Biochemist: The target is an IPExxxVDY family protein from Bacteroidota: MKKVYKLAFEDFDAEEYSLIAIHSGLEAYRLAYFINRELNIRLEKCPKDVAYTVEQGKATFNRYIYEDEVNNAEWNLLENKDTALSTAADTTLFGSSGISVSIYLLPEYKNADYLLKVENAEGVDKAVQLLDGIQHIRAAYTIDTHRLRSKNNLIF

The starting minibinder is: SEEELELEYLVRKFRRKVGYYRKKLDEVKDKPGMEKQAAQAEAAIAYYQVQLALAQAELRALQ

Backbone model:
């Protein structure tokens, strides 16, 4: 029992989800509106943004969440990019003016404007198919989460 | 408070996780050849039940 439980526990991935990259020039609230209409979900602005501090500076990424209690699922629409003032700007020769730096939630996918993280839901392929039908989405595709190096950035 | 709201969210999240894996377990527990999937679902249920209990205890301490 202890060996079997320990092995299953050691191999257990504490969080299992599907991840969709979205390329769109829309602002987050407009993208959320079209996703809600097309996928028939109810993404709402989360009061707490995803906050992330790195060597280059502090970033916040807008988060829209839908808690699907009927299906025990959770959808998160996340901005992938934030422009932040460099922390080195506090020491710049030119005073308090900072240098703008782009900080990414998933640096491996810099070209993706948004990420749609889907926990415990079936039919992610259907969701990608529906997203392709939305005007102003240039591309939507699944990301292989097993090969991500920045996976910890998506724990929130 | 913001901490209380976050803990309330975590309680809901962990309840959803337990419910999800209980359903997965029901789908595989009686099927030959799916013993690994059943064990994984059982481990997930145990894990999220612990997380749920911890979040509930922290929430009670704030109230």
């Amino acid at each position: 029992m202890k060996k079997v439980y320990k092995l299953a526990f050691e191999d257990f991935d504490a969080e299992e989800y599907s991840l969709i990259a979205i390329h769109s020039g829309l602002e987050a609230y407009r993208l959320a509106y079209f996703i809600n209409r097309e996928l028939n979900i109810r993404l709402e602005k989360c009061p707490k943004d995803v906050a992330y501090t790195v060597e280059q500076g502090k970033a916040t990424f807008n988060r829209y969440i839908y808690e699907d209690e009927v299906n025990n699922a959770e959808w998160n629409l996340l901005e992938n990019k934030d422009t932040a003032l460099s922390t080195a700007a506090d020491t710049t020769l030119f005073g308090s003016s900072g240098i703008s730096v782009s900080i990414y939630l998933l640096p491996e996918y810099k070209n993706a404007d948004y990420l749609l993280k889907v926990e415990n839901a079936e039919g992610v392929d259907k969701a990608v198919q529906l997203l392709d039908g939305i005007q102003h989405i240039r591309a939507a595709y699944t990301i292989d989460t097993h090969r991500l190096r920045s996976k910890n950035n998506l724990i929130f | 408070s913001e901490e209380e709201l976050e803990l309330e969210y975590l309680v809901r999240k962990f309840r959803r996780k337990v419910g999800y894996y209980r359903k997965k377990l029901d789908e595989v527990k009686d099927k030959p050849g799916m013993e690994k999937q059943a064990a994984q679902a059982e481990a997930a249920i145990a894990y999220y039940q612990v997380q749920l209990a911890l979040a509930q205890a922290e929430l009670r301490a704030l109230q």

Structural biologist: Every structure and outcome here comes from comparing computed predictions, not from measurement.

Biochemist: The first step swaps Y to E at position 9, R to Y at 16 and A to L at 46. Binder Y9 contacts target R63, I65, E67 and E74, R16 pairs with target E67, E69 and E74, and A46 has no steady contact. Would this hurt binding?

Structural biologist: Yes, it's predicted to hurt badly, leaving no reliable pose. Adding negative charge and removing positive charge probably both clash with this acidic patch.

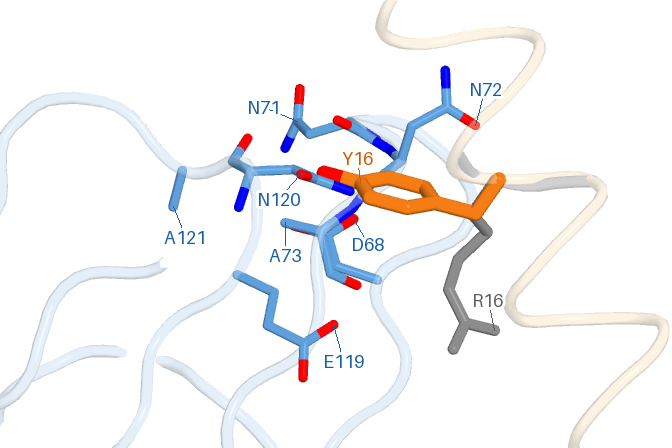
R to Y at 16 near target N72 and E119, with old side chains gray, new ones orange and target residues blue. Dashes in these pictures mark polar contacts in a single prediction; a bond that most other predictions lack is treated as absent in the text.

Biochemist: Take G to A at position 19, Y to F at 20, D to N at 30 and L to V at 54. Binder G19 grazes target N72, Y20 rests on target N120, and the others lack steady contacts. How would this fare?

Structural biologist: Likely on par with the start, which stays. F20 still rests on target N120, suggesting the hydroxyl is dispensable.

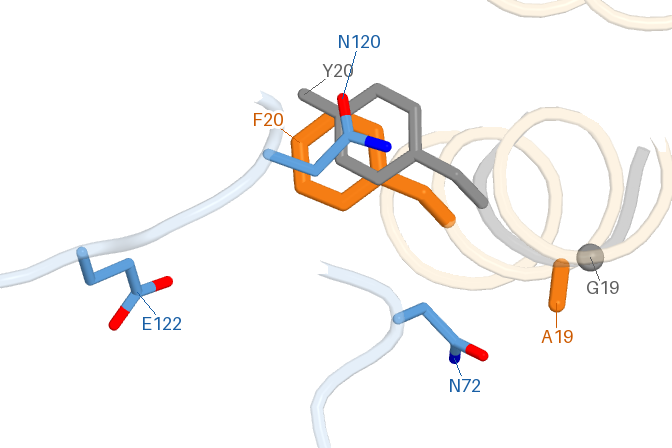
Y to F at 20 and G to A at 19, with target N72, N120 and E122.

Biochemist: Rate K to R at position 13, K to Y at 17, Y to F at 21 and Y to N at 47. Both lysines pair with target E119, K13 also with E74. Binder Y21 hydrogen-bonds to target E16, and Y47 covers target F9, F12 and A14.

Structural biologist: Very harmful, most likely, with no dependable pose. Losing a charge and an aromatic contact together may explain it.

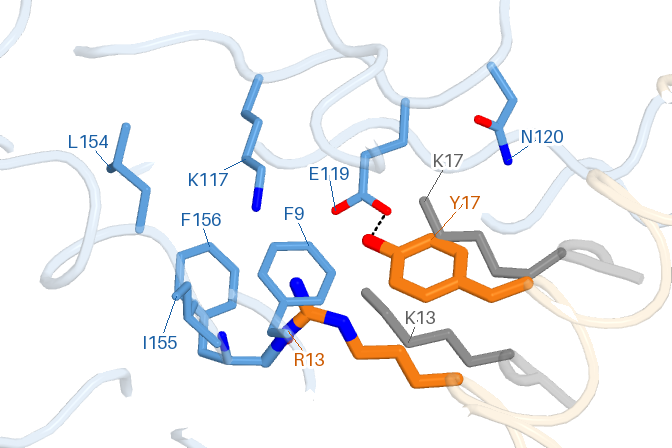
K to Y at 17 and K to R at 13, with target F9, K117 and E119.

Biochemist: Do Y to F at position 9, R to G at 16 and K to L at 17 leave affinity intact? The old residues bond to target R63, E67, E69, E74 and E119.

Structural biologist: No, predicted affinity drops sharply, and the pose is uncertain. None of the replacements can make those polar bonds, and glycine may weaken the helix.

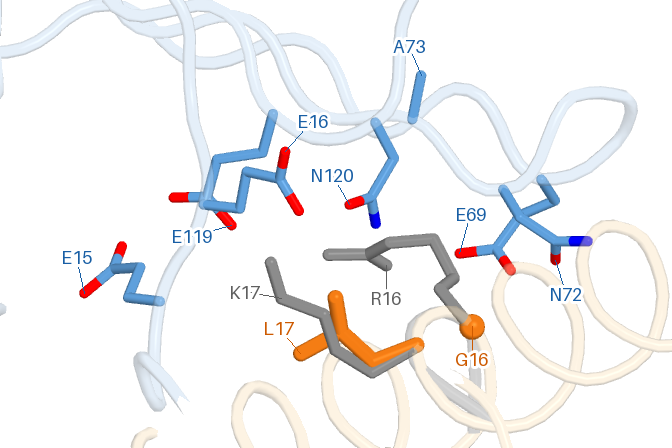
R to G at 16 and K to L at 17, with target E69, N72 and E119.

Biochemist: Consider K to H at position 17, Y to K at 47 and E to M at 58. Binder K17 pairs with target E119, Y47 covers target F9, F12 and A14, and E58 has no steady partner. Would the grip loosen?

Structural biologist: No, it should tighten, making this the best design so far. The pose shifts: H17 hydrogen-bonds to target E119 and N120, and K47 to the target's F12 backbone, while M58 makes no steady contact. A less negative binder may suit this acidic target, though no swap is isolated.

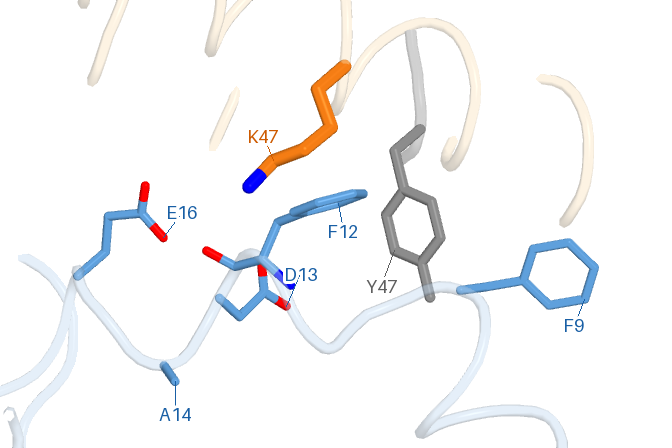
Y to K at 47, with target F9, F12 and A14.

Biochemist: From there, is binding better with Y to H at position 9, Y to Q at 20 and Y to R at 21? Binder Y9 contacts target R63, I65, E67 and E74, Y20 touches target N120, and Y21 now just brushes target E16.

Structural biologist: No, it's predicted to be far worse. H9 keeps target I65 and E74 but loses R63 and E67, perhaps because its ring is smaller. Binder K24 also loses its salt bridge to target E122.

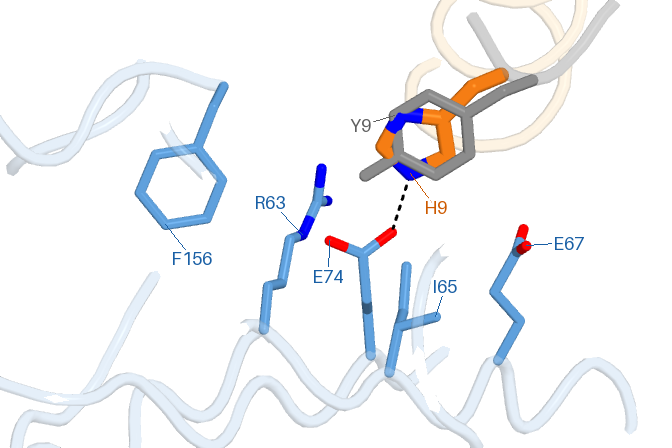
Y to H at 9, with target R63, I65, E67 and E74.

Biochemist: Would R to K at position 16, Y to R at 20 and Q to L at 51 hurt? Binder R16 bridges target E67, E69 and E74, Y20 touches target N120, and Q51 bonds to the target's F9 backbone.

Structural biologist: Yes, severely, the predictions say. The binder docks differently, with K16 against target I155 and F156, R20 pairing with E119, and L51 on F9 and F12. Lysine may not span several carboxylates as arginine's broad tip does.

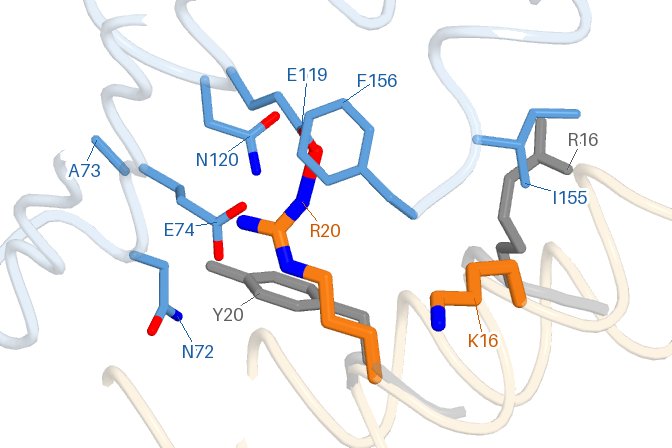
R to K at 16 and Y to R at 20, with target E74, E119, I155 and F156.

Biochemist: Now L to A at position 5, E to K at 35, Q to N at 51 and L to K at 54. Only Q51 has a steady contact, with target F9. How would this compare?

Structural biologist: Likely better, and it becomes the best design so far. N51 and K54 hydrogen-bond to the target backbone at E10 and A8, respectively, and both lie against F9. Binder L10, K13 and F14 gain contact with target F12 as K47 leaves it. A snugger hold on that loop may be the reason, along with added positive charge.

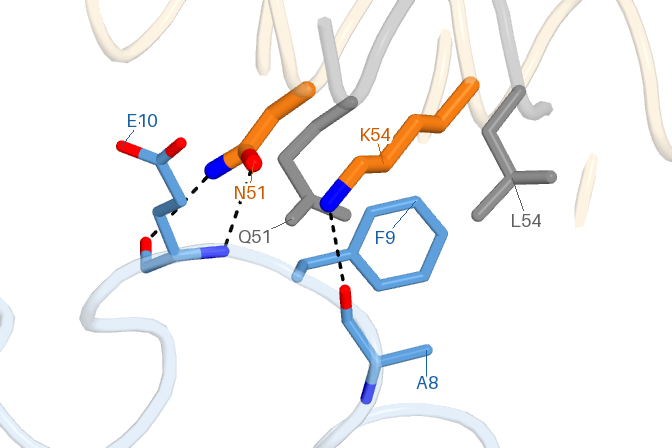
Q to N at 51 and L to K at 54, with target A8, F9 and E10.

Biochemist: On that design, rate L to F at position 10, K to L at 13 and N to H at 51. Binder L10 touches target F9 and F12, K13 pairs with target E15 and E119, and N51 holds the target's E10 backbone.

Structural biologist: Strongly harmful, most likely, and no clear pose emerges. Leucine cannot form salt bridges, and the rings may crowd the loop.

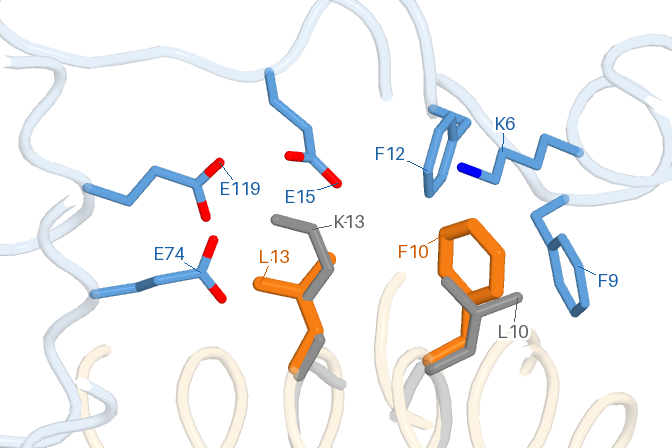
L to F at 10 and K to L at 13, with target F9, F12, E15 and E119.

Biochemist: Does affinity survive R to K at position 12, F to L at 14, K to R at 24 and A to S at 55? Binder R12 and K24 pair with target E67 and E122, respectively. F14 and A55 touch target F9, F14 also F12.

Structural biologist: No, computed affinity falls steeply. K12 keeps its bridge, but L14 and R24 lose their partners and S55 hardly reaches target F9. Thinner hydrophobic packing probably contributes.

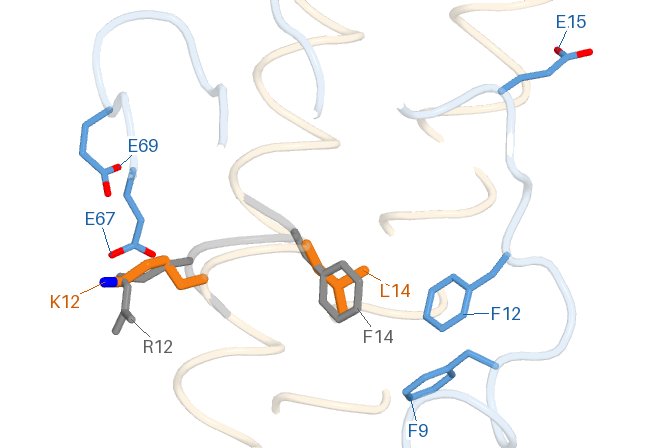
R to K at 12 and F to L at 14, with target F9, F12 and E67.

Biochemist: Would the grip loosen with E to A at position 6, L to R at 7, L to Y at 10 and Y to F at 20? Binder E6 pairs with target K6, L7 brushes target M1, L10 touches target F9 and F12, and Y20 target N120.

Structural biologist: Yes, it should loosen greatly, with no trustworthy pose. F20 was tolerated earlier, so the lost salt bridge or the bulk at 10 is more suspect.

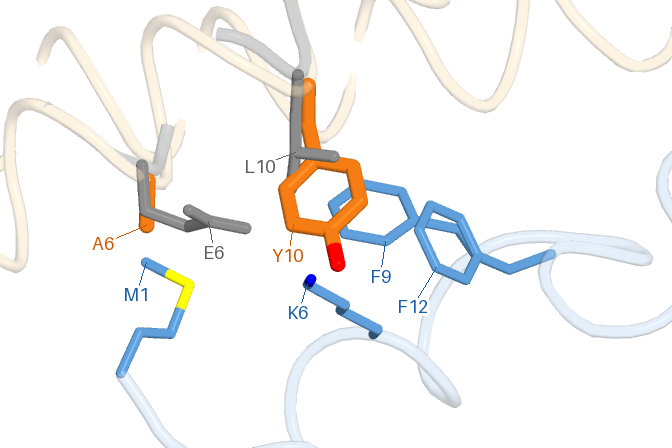
L to Y at 10 and E to A at 6, with target M1, K6, F9 and F12.

Biochemist: Is binding better with E to D at position 6, K to M at 13, R to M at 15 and M to Q at 58? Binder E6 pairs with target K6, and K13 with target E15 and E119. R15 grazes target N72, and M58 now lies on target Y5 and F9.

Structural biologist: No, much worse by prediction, without a settled pose. Methionine cannot pair with acids, and glutamine probably suits the aromatic patch less well.

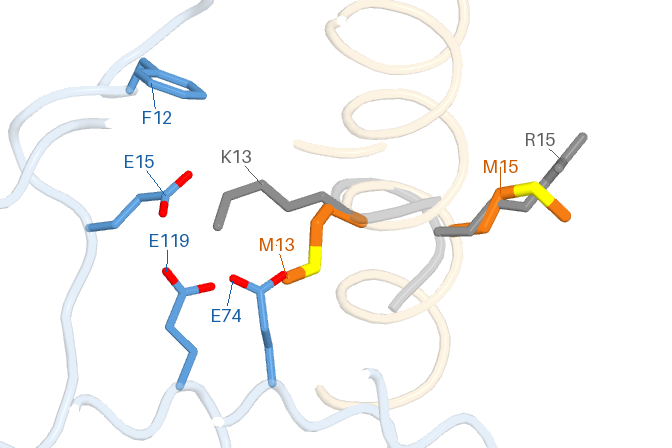
K to M at 13 and R to M at 15, with target F12, E15 and E119.

Biochemist: Would L to N at position 10, K to D at 24 and K to Q at 54 hurt? Binder L10 touches target F9 and F12, K24 pairs with target E122, and K54 holds the target's A8 backbone.

Structural biologist: Yes, it's predicted to hurt a lot. N10 scarcely meets target F9, D24 has no partner, and Q54 keeps F9 but loses the backbone bond. Weaker packing and charge repulsion plausibly add up.

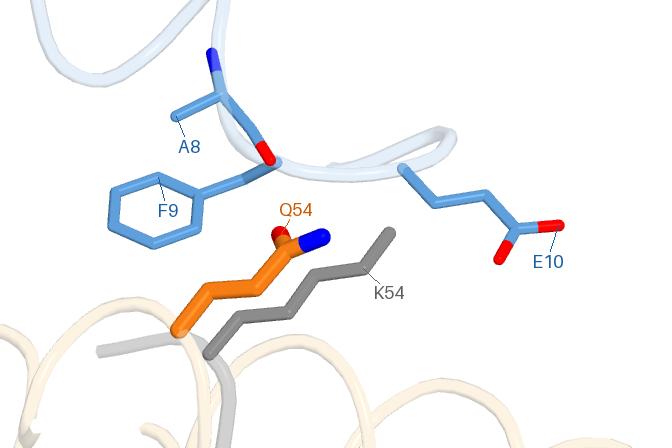
K to Q at 54, with target A8, F9 and E10.

Biochemist: How would F to W at position 14, H to L at 17, K to Y at 47 and V to N at 50 fare? Binder F14 touches target F9 and F12, H17 bonds to target N120, K47 now pairs with target D11, and V50 skims target E10.

Structural biologist: Likely far worse, and the binder cannot be placed confidently. The bonding groups at 17 and 47 change, and tryptophan may be too large.

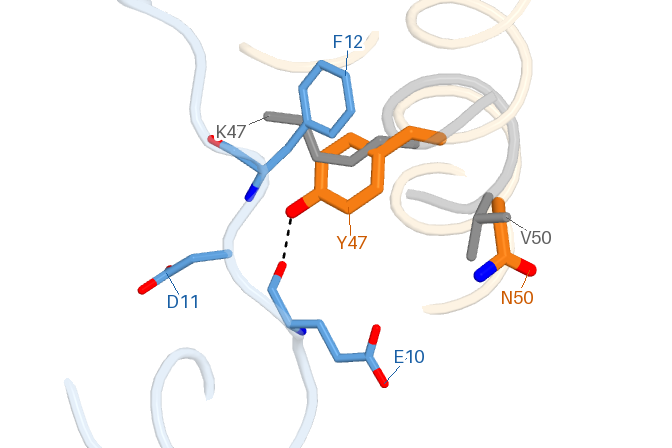
K to Y at 47 and V to N at 50, with target E10, D11 and F12.

Biochemist: Rate E to G at position 2, E to A at 3, L to N at 10 and R to D at 16. Binder E2 pairs with target K48, E3 has no steady contact, L10 touches target F9 and F12, and R16 bridges target E67, E69 and E74.

Structural biologist: Very harmful, most likely, with no credible pose. Aspartate would face those glutamates, so repulsion probably contributes.

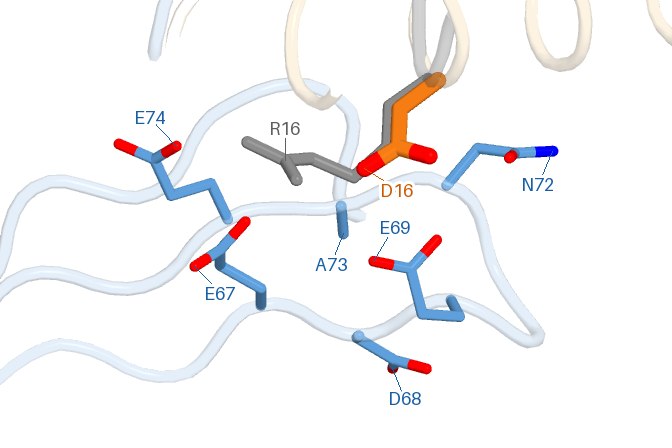
R to D at 16, with target E67, E69 and E74.

Biochemist: Do L to Y at position 10, K to R at 13 and N to Q at 51 preserve affinity? The old residues line the target's F9 to F12 stretch, and K13 pairs with target E15 and E119.

Structural biologist: No, modelled affinity drops heavily. Y10 keeps both phenylalanines and R13 keeps target E119, but Q51 moves to target F12 and D13. The pose shifts, and binder Y9 loses its packing on target E67 and its bond to E74. Larger side chains may push the helices out of register.

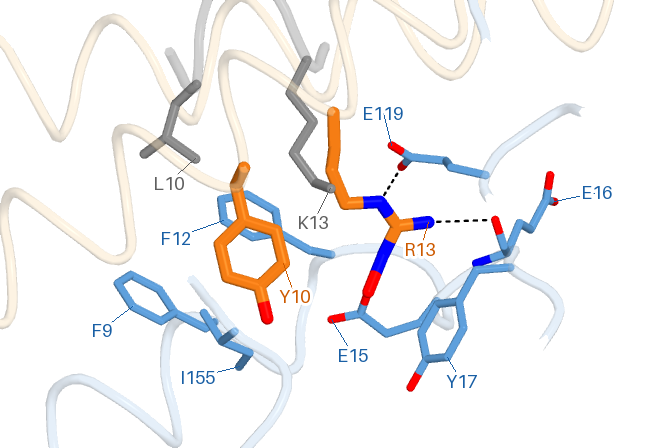
K to R at 13 and L to Y at 10, with target F9, F12, E16 and E119.

Biochemist: Would the grip loosen with F to V at position 14, G to H at 19 and Y to Q at 20? Binder F14 touches target F9 and F12, G19 grazes target N72, and Y20 rests on target N120.

Structural biologist: Yes, the predicted grip weakens greatly. H19 bonds to target N72 and Q20 keeps N120, but the pose shifts, V14 misses target F9, and binder K13 loses target F12 and E15. Valine may be too short to fill the space.

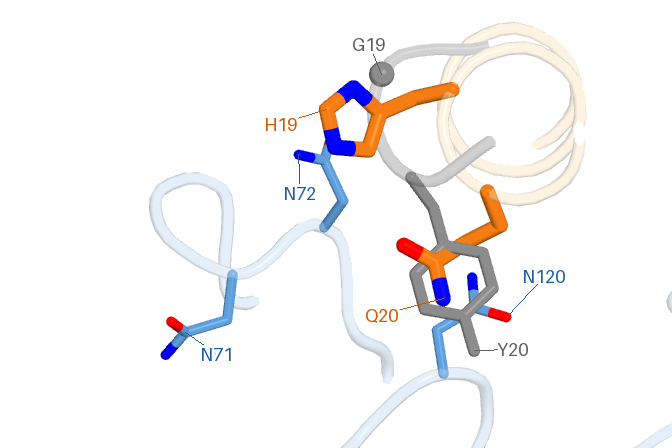
Y to Q at 20 and G to H at 19, with target N71, N72 and N120.

Biochemist: Which design comes out on top?

Structural biologist: The one carrying A5, H17, K35, K47, N51, K54 and M58, predicted to bind far better than the start: SEEEAELEYLVRKFRRHVGYYRKKLDEVKDKPGMKKQAAQAEAAIAKYQVNLAKAQAMLRALQ

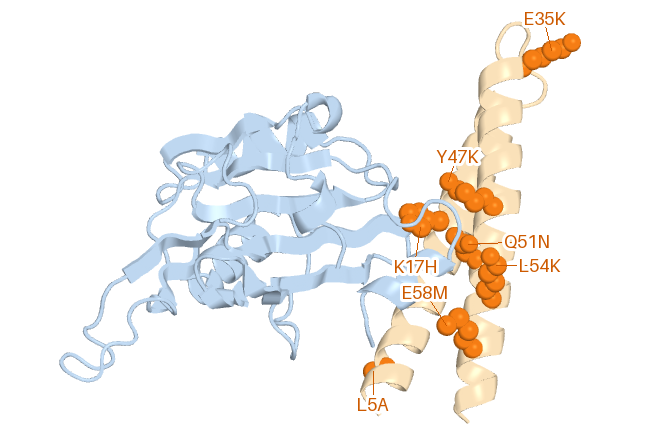
The final complex, with the target pale blue, the binder pale orange and changed side chains as orange spheres.

Biochemist: What does this target want from a binder?

Structural biologist: The predictions favor positive side chains facing its acids: binder R12 and R16 at the patch around target E67, K13 at E15 and E119, K24 at E122, and K47 at D11. Binder E2 and E6 meet target K48 and K6, Y9 lies across target I65, E67 and E74, and H17 and an aromatic at 20 meet target N120.

Around target F9 and F12, they favor hydrophobic packing from binder L10, F14, A55 and M58, with N51 and K54 bonding to the nearby backbone. They disfavor acids facing acids, removing the charge at 13, resizing 10 or 14, and replacing Y9 or R16, even conservatively. Since swaps always come in groups, each individual preference remains an inference.